Scientist: The starting design is an antibody Fv against an M3 family oligoendopeptidase from the TACK group, possibly just one domain of it.

Target: MPEKITAEDRERVALLQLITNSKHEFNKLSITQLTRLQELIEKKDYSHDKKAQKSKMKLLGKINVRLYELEEGRHPMG

Starting design: VH: QITLKESGPTLVKPTQTLTLTCTFSGFSLSKKYTFESWIRQPPGKALEWLASILNKDYENYNPSLKSRLTVTKDTSKNQVVLTMTNMDPVDTATYYCARVERGAFRYWGQGTLVTVSS VL: DIQMTQSPSSLSTSVGDRVTITCRASQDINKRLAWYQQKPGKAPKLLIYDATNLQSGVASRFSGSGSGTDFTFTISSLQPEDVATYFCQQDRSKHATFGQGTKLEIK

Predicted structure:
Amino acid sequence: MPEKITAEDRERVALLQLITNSKHEFNKLSITQLTRLQELIEKKDYSHDKKAQKSKMKLLGKINVRLYELEEGRHPMG
Amino acid sequence: QITLKESGPTLVKPTQTLTLTCTFSGFSLSKKYTFESWIRQPPGKALEWLASILNKDYENYNPSLKSRLTVTKDTSKNQVVLTMTNMDPVDTATYYCARVERGAFRYWGQGTLVTVSS
Amino acid sequence: DIQMTQSPSSLSTSVGDRVTITCRASQDINKRLAWYQQKPGKAPKLLIYDATNLQSGVASRFSGSGSGTDFTFTISSLQPEDVATYFCQQDRSKHATFGQGTKLEIK
């Protein structure tokens, strides 16, 4: 078995499913959950798949926007 | 202690492209969401906001200057870079970089005077 | 874009006097307004954010009030080191804009 599904893999998928099931994408995740999701996404190496790497970078950007909103009480783009 | 420092040319000829770099010390751009801006001030005049960046695809530009501005962030170098094309003598100003907190510019660089003349 | 109109453009008062500067937004900005102090040759210094909140490390003689479109910045008792130009700034829109400034002098 070249790859084993880890507890961290399950945790990352569970957090991602909260986003997929929400009309407001990130509004139901706490700062702690968003920070943890960001850590788990950053640990995955997608460098061999350009499409997956672009999707990873886009998702990290959206998490950053939401963390900014929660910490600053406002959206960075108005 | 967070500090910001602007660097780049101080004299630019009309039509040339200006590139300014803001270098951060005492804080890593790669460790947390951050929101940085460029602001300029012509001698004796009001401040004018130019651009802001959170990360790639989350940039915002002054609409009167949008076609001339590009802002990028290089987290590995701890830098934010502003490019402004087609410089004109009216663009002579002190250029500041700043970090945004709670909608306000909490931390400022010392500024760099850019003179545009032939 | 939201225009910020600041008044007066200049002001000359005595040490110990109460100073009042106003800023008016062209549309409702709630409390999303900041005040800055700028001394010659220096970068602006943030004094007040969200209209009323004193930035840490800023003297308690500085205060701000207002919401909506009309905002006031006050120095309760002018000190010699308060000679500067003061600016307001809104962040209600994605395009930050500044007031034209008020130059404060001691007479």
């Amino acid at each position: 078995m070249p790859e084993k599904i880890t507890a961290e893999d399950r945790e990352r998928v569970a957090l991602l499913q909260l986003i997929t099931n929400s009309k407001h994408e990130f509004n139901k995740l706490s700062i702690t959950q968003l920070t943890r999701l960001q850590e788990l996404i950053e640990k995955k190496d997608y460098s061999h798949d350009k499409k997956a790497q672009k999707s990873k970078m886009k998702l990290l950007g959206k998490i950053n926007v939401r963390l900014y909103e929660l910490e600053e009480g406002r959206h960075p783009m108005g | 202690q967070i500090t910001l420092k602007e660097s780049g040319p101080t004299l630019v000829k009309p039509t040339q492209t200006l590139t300014l770099t803001c270098t951060f010390s005492g804080f890593s751009l790669s460790k947390k969401y951050t929101f940085e801006s460029w602001i300029r001030q012509p001698p004796g005049k009001a401040l004018e906001w130019l651009a802001s960046i959170l990360n790639k695809d989350y940039e915002n530009y002054n609409p009167s200057l949008k076609s001339r501005l590009t802002v990028t962030k290089d987290t590995s170098k701890n830098q934010v870079v502003l490019t402004m094309t087609n410089m004109d003598p009216v663009d002579t100003a002190t250029y500041y970089c700043a970090r945004v907190e709670r909608g306000a510019f909490r931390y400022w660089g010392q500024g760099t005077l850019v003179t545009v003349s032939s | 874009d939201i225009q910020m109109t600041q008044s007066p453009s200049s002001l000359s008062t005595s040490v110990g006097d109460r100073v009042t500067i106003t800023c008016r937004a062209s549309q409702d900005i709630n409390k999303r307004l900041a005040w800055y102090q700028q001394k010659p040759g220096k970068a602006p210094k943030l004094l007040i954010y969200d209209a009323t909140n004193l930035q840490s490390g800023v003297a308690s003689r500085f205060s701000g009030s207002g919401s909506g479109t009309d905002f006031t910045f006050t120095i309760s008792s002018l000190q010699p080191e308060d000679v500067a130009t003061y600016f307001c700034q809104q962040d209600r829109s994605k395009h930050a804009t500044f007031g034209q400034g008020t130059k404060l002098e001691i007479k």

Numbering runs sequentially along each chain. How does the antibody sit?

Colleague: Heavy-chain CDR-H1 and CDR-H2 lie against the target helix around Asn64 and Tyr68. The light chain meets the target's tail, where Arg74 forms salt bridges with light-chain Asp50 and Asp91. All structures and effects on binding here are computed, not measured.

Scientist: In CDR-H3, the backbone of heavy-chain Arg102 hydrogen-bonds to target Glu72 and Arg74. Is predicted binding worse with arginine 102 to histidine?

Colleague: No, it is equivalent, so arginine stays. Histidine makes both bonds, presumably because they depend little on the side chain.

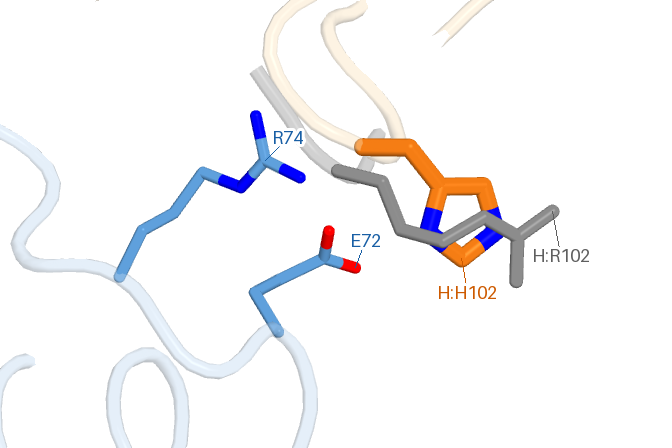
Heavy-chain arginine 102 (gray) to histidine (orange), with target Glu72 and Arg74 in blue. In every panel, a dashed line is a polar contact in that particular model; the text follows the consensus of the predictions, so the two can differ.

Scientist: Nearby, heavy-chain Val100 only grazes target Tyr68. How is binding affected by valine 100 to proline?

Colleague: It isn't, really, in the prediction. Proline makes the same faint contact, and valine is retained.

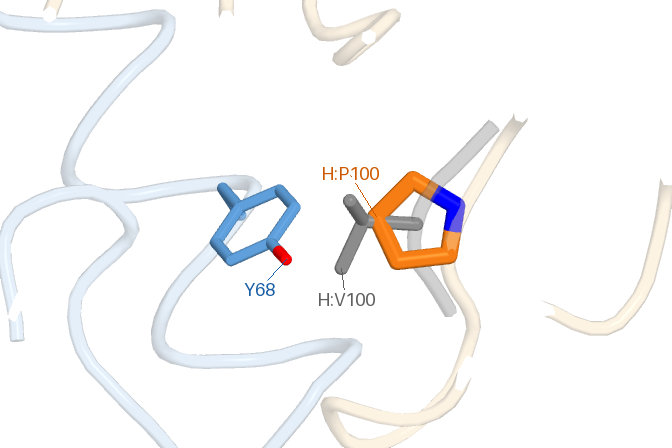
Heavy-chain valine 100 to proline, with target Tyr68.

Scientist: Light-chain Lys94, in CDR-L3, rests against target Met77. What is the expected effect of lysine 94 to glutamine?

Colleague: Essentially none is expected. Glutamine also reaches that methionine, suggesting the contact needs no charge. The starting design stands.

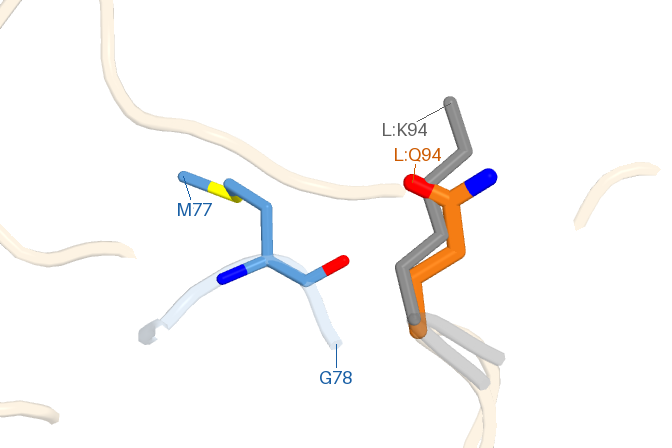
Light-chain lysine 94 to glutamine, with target Met77 and Gly78.

Scientist: In CDR-H2, heavy-chain Leu54 touches target Asn64, Val65 and Pro76. Does leucine 54 to phenylalanine worsen binding?

Colleague: No, it is predicted to be equivalent, and leucine stays. The ring trades target Asn64 for Tyr68, which heavy-chain Phe35 stops touching. Elsewhere one hydrogen bond forms and another breaks, so gains and losses may cancel.

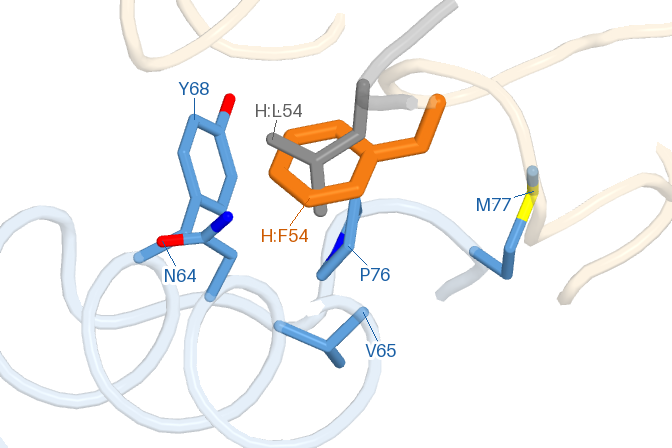
Heavy-chain leucine 54 to phenylalanine, with target Asn64, Val65, Tyr68 and Pro76.

Scientist: Heavy-chain Tyr33, in CDR-H1, lies against target Asn64, Leu67, Tyr68 and Glu71, while heavy-chain Arg102 has its two backbone bonds. How is binding affected by tyrosine 33 to asparagine together with arginine 102 to lysine?

Colleague: Positively, by prediction, making this the best design so far. Heavy-chain Asn33 touches target Tyr68 and hydrogen-bonds to Glu71, while heavy-chain Lys102 keeps only the bond to target Arg74. The antibody shifts, bringing heavy-chain Asp57 against target Gly61 and Asn64. Target Met77 leaves heavy-chain Asn60 and light-chain Lys94 for heavy-chain Phe35. Removing a bulky ring may allow this repositioning, but neither substitution can be credited alone.

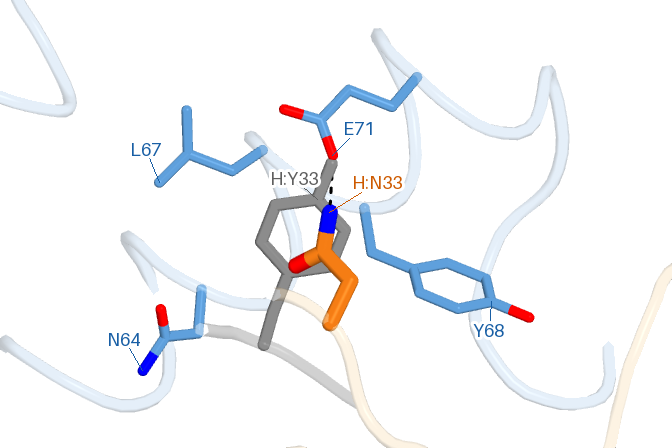
Heavy-chain tyrosine 33 to asparagine, with target Asn64, Leu67, Tyr68 and Glu71.

Scientist: With both carried forward, heavy-chain Asp57 in CDR-H2 touches target Leu60 and Gly61, hydrogen-bonds to Asn64 and sits near Glu42. What should I expect from aspartate 57 to tyrosine?

Colleague: It is expected to enhance binding, and it joins the best design so far. Tyrosine hydrogen-bonds to target Glu42 and lies against Met57 and Leu60. It probably helps by relieving repulsion between two acids while covering nonpolar surface. Heavy-chain Lys32 also gains a salt bridge to target Glu72.

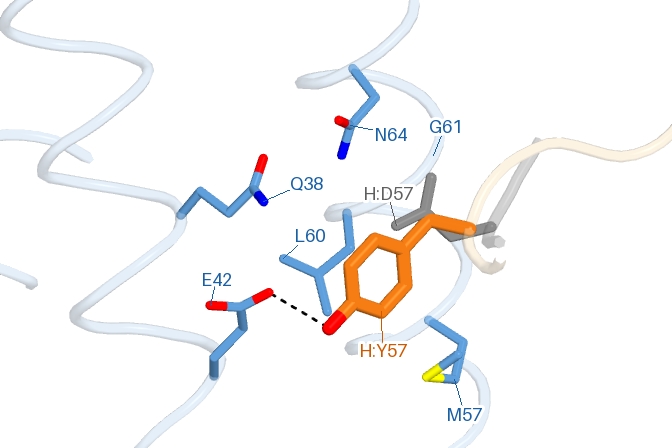
Heavy-chain aspartate 57 to tyrosine, with target Glu42, Met57, Leu60 and Asn64.

Scientist: Its neighbour, heavy-chain Tyr58, leans on target Val65. Is the design with tyrosine 58 to methionine worse at binding?

Colleague: Yes, it is predicted to be far worse, so tyrosine stays. Methionine reaches target Val65, His75 and Pro76, but heavy-chain Leu54 and Asn55 lose their hold on target Asn64, and the new salt bridge disappears. The rigid ring may brace CDR-H2 in a way a flexible chain cannot.

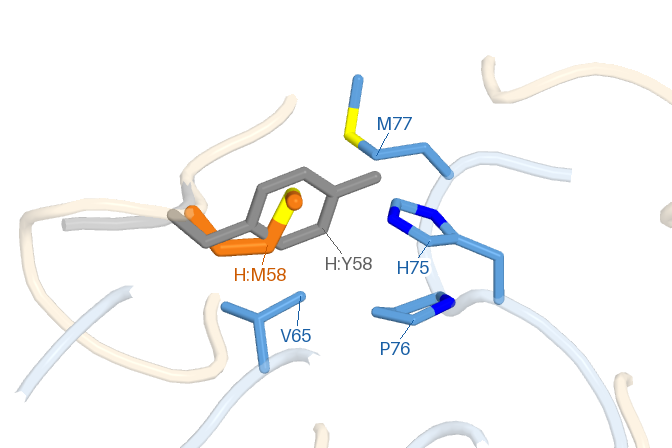
Heavy-chain tyrosine 58 to methionine, the old binder overlaid on the new pose, with target Val65, His75 and Pro76.

Scientist: Heavy-chain Lys102 bonds through its backbone to target Arg74, and light-chain Lys94 now just brushes target Met77 and Gly78. How is binding affected by lysine 102 to aspartate plus lysine 94 to methionine?

Colleague: Negatively, as modelled, and neither is kept. The aspartate loses the backbone bond and sits near target Glu72, whose salt bridge to heavy-chain Lys32 breaks. The methionine only skims the target's tail. Charge repulsion is a plausible cause, though the pairing leaves each substitution's share unknown.

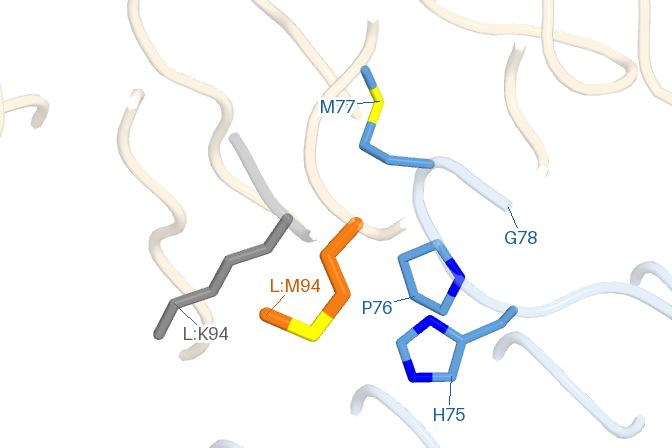
Light-chain lysine 94 to methionine, with target His75, Pro76, Met77 and Gly78.

Scientist: Heavy-chain Glu101, in CDR-H3, has no consistent contact with the target. What is the expected effect of glutamate 101 to valine?

Colleague: No real effect is expected, probably because valine finds no lasting partner either. Glutamate remains.

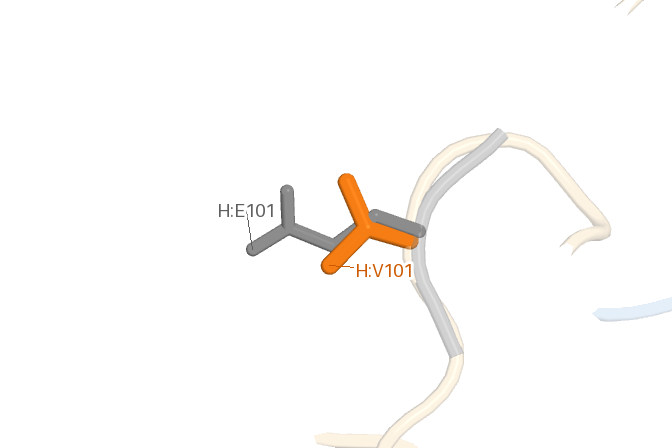
Heavy-chain glutamate 101 to valine, with no target residue close enough to show.

Scientist: Back in CDR-H2, heavy-chain Asn55 touches and hydrogen-bonds to target Asn64. Is binding worse with asparagine 55 to leucine?

Colleague: No, it is predicted to be better, and this becomes the best design so far. Leucine gives up the bond but nestles against target Asn64 and Tyr68. Heavy-chain Leu54 gains contact with target Pro76, and target Glu72 exchanges its salt bridge for a hydrogen bond with heavy-chain Asn33. Added nonpolar contact likely outweighs the lost polar ones.

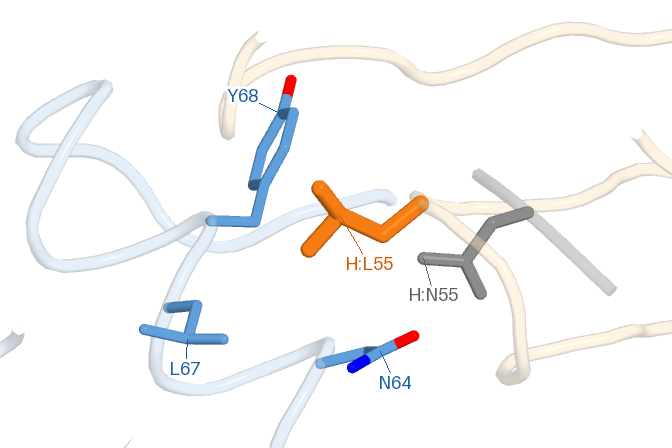
Heavy-chain asparagine 55 to leucine, with target Asn64, Leu67 and Tyr68.

Scientist: Besides that bond, heavy-chain Asn33 now touches target Tyr68, Glu71 and Glu72. How does asparagine 33 to histidine affect binding?

Colleague: Negatively, in the prediction, so asparagine stays. Histidine touches the same three residues but lacks the hydrogen bond. A compact amide may be better shaped to pair with these acids.

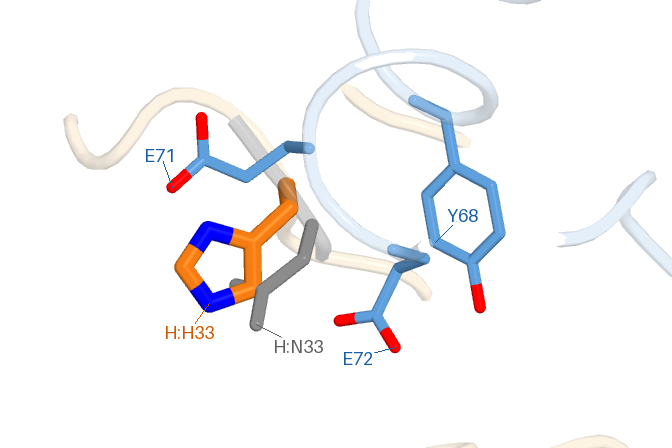
Heavy-chain asparagine 33 to histidine, with target Tyr68, Glu71 and Glu72.

Scientist: Heavy-chain Phe35, in CDR-H1, contacts target Tyr68, Pro76 and Met77. What is expected of phenylalanine 35 to leucine?

Colleague: It is expected to diminish binding greatly, and is dropped. Leucine keeps target Tyr68 and Pro76 but misses Met77. Heavy-chain Asn33 also loses target Glu72, and heavy-chain Leu55 loses target Tyr68. The larger ring seems to span helix and tail, holding its neighbours in place.

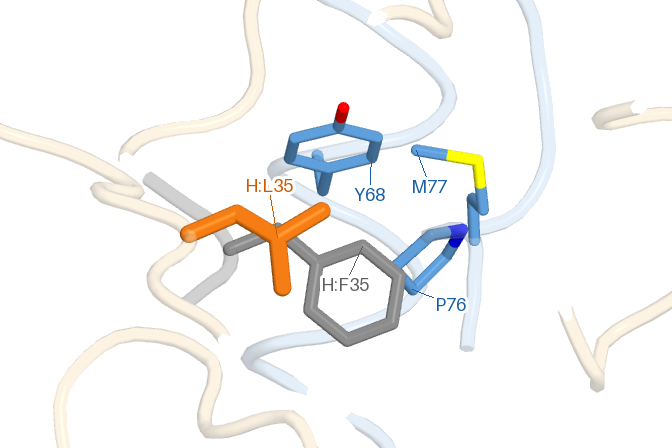
Heavy-chain phenylalanine 35 to leucine, with target Tyr68, Pro76 and Met77.

Scientist: In CDR-L1, light-chain Arg32 hydrogen-bonds to the backbone of target Pro76 and lies near the similarly charged target Arg74. Does arginine 32 to aspartate worsen binding?

Colleague: No, predicted binding is equivalent, and arginine stays. Aspartate hardly reaches target Arg74 and loses the hydrogen bond, while light-chain Asp91 loses its backbone bond to target Gly78. Those losses may offset the relief from repulsion.

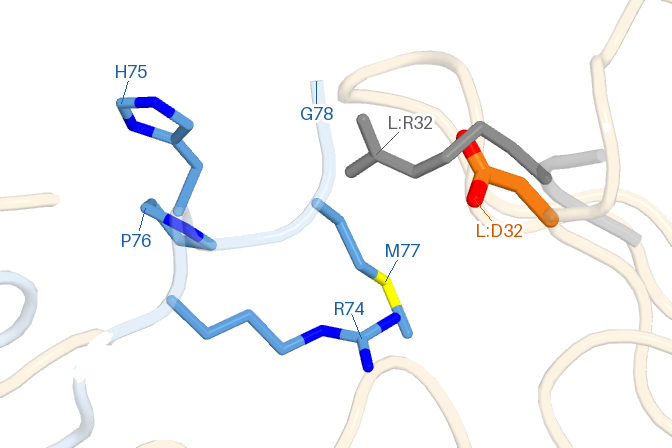
Light-chain arginine 32 to aspartate, with target Arg74, Pro76 and Gly78.

Scientist: Heavy-chain Lys32, in CDR-H1, now rests on target Glu71. How is binding affected by lysine 32 to serine?

Colleague: Hardly at all, as computed, so lysine is retained. Serine only grazes target Tyr68 and Glu71. With its salt bridge already gone, lysine probably contributes little.

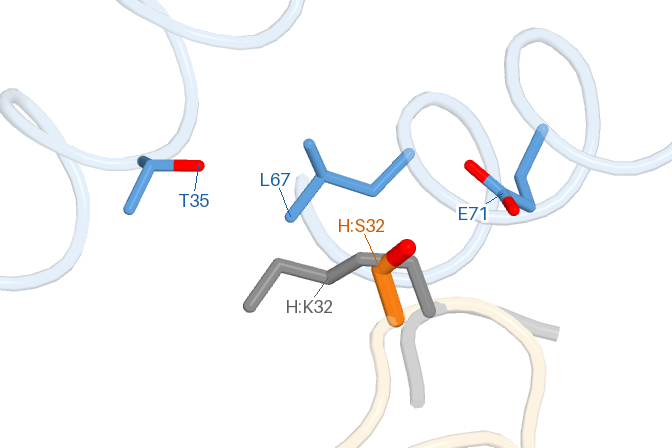
Heavy-chain lysine 32 to serine, with target Thr35, Leu67 and Glu71.

Scientist: Heavy-chain Lys102 lies against target Arg74 and bonds to it through the backbone. What is the expected effect of lysine 102 to glutamine?

Colleague: It is expected to leave binding about the same, and lysine stays. Glutamine preserves both contacts, so a positive charge appears unnecessary.

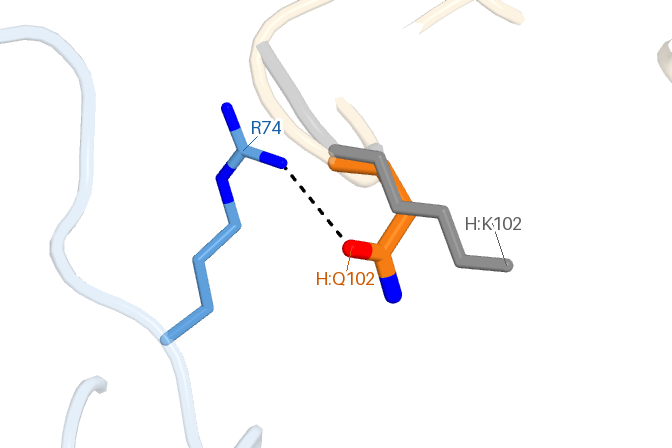
Heavy-chain lysine 102 to glutamine, with target Arg74.

Scientist: Which design is best overall?

Colleague: The one combining heavy-chain tyrosine 33 to asparagine, asparagine 55 to leucine, aspartate 57 to tyrosine and arginine 102 to lysine. Its predicted binding is far better than the starting design's, and its interface is modelled with confidence.

Final design: VH: QITLKESGPTLVKPTQTLTLTCTFSGFSLSKKNTFESWIRQPPGKALEWLASILLKYYENYNPSLKSRLTVTKDTSKNQVVLTMTNMDPVDTATYYCARVEKGAFRYWGQGTLVTVSS VL: DIQMTQSPSSLSTSVGDRVTITCRASQDINKRLAWYQQKPGKAPKLLIYDATNLQSGVASRFSGSGSGTDFTFTISSLQPEDVATYFCQQDRSKHATFGQGTKLEIK

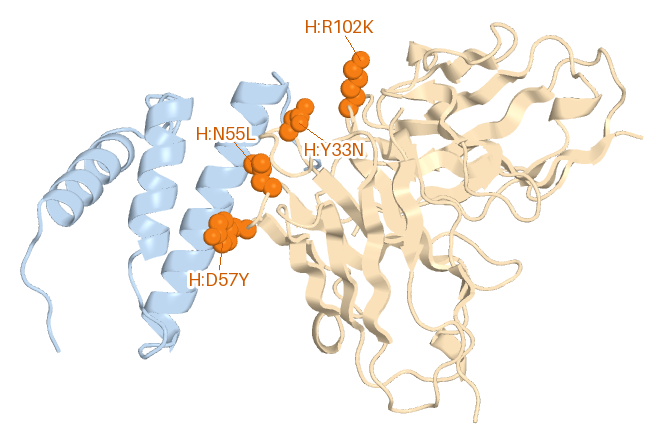
The final complex, with the target pale blue, the binder pale orange and side chains that differ from the start as orange spheres.

Scientist: What does this target want from a binder?

Colleague: The predictions favor aromatic rings on the heavy chain: Phe35 across target Tyr68, Pro76 and Met77; Tyr57 against target Glu42, Met57 and Leu60; and Tyr58 over target Gly61 and Val65. They also favor nonpolar leucine at heavy-chain 55, beside target Tyr68, and a small hydrogen-bonding amide at heavy-chain 33, facing target Glu71 and Glu72. Light-chain Asp50 and Asp91 pair with target Arg74, though no substitution tests them.

Heavy-chain 102 bonds through its backbone and accepts several side chains, but aspartate there is suspect. The predictions argue against placing an acid beside target Glu42, putting histidine at heavy-chain 33 and, above all, exchanging the rings at heavy-chain 35 and 58 for smaller aliphatic side chains.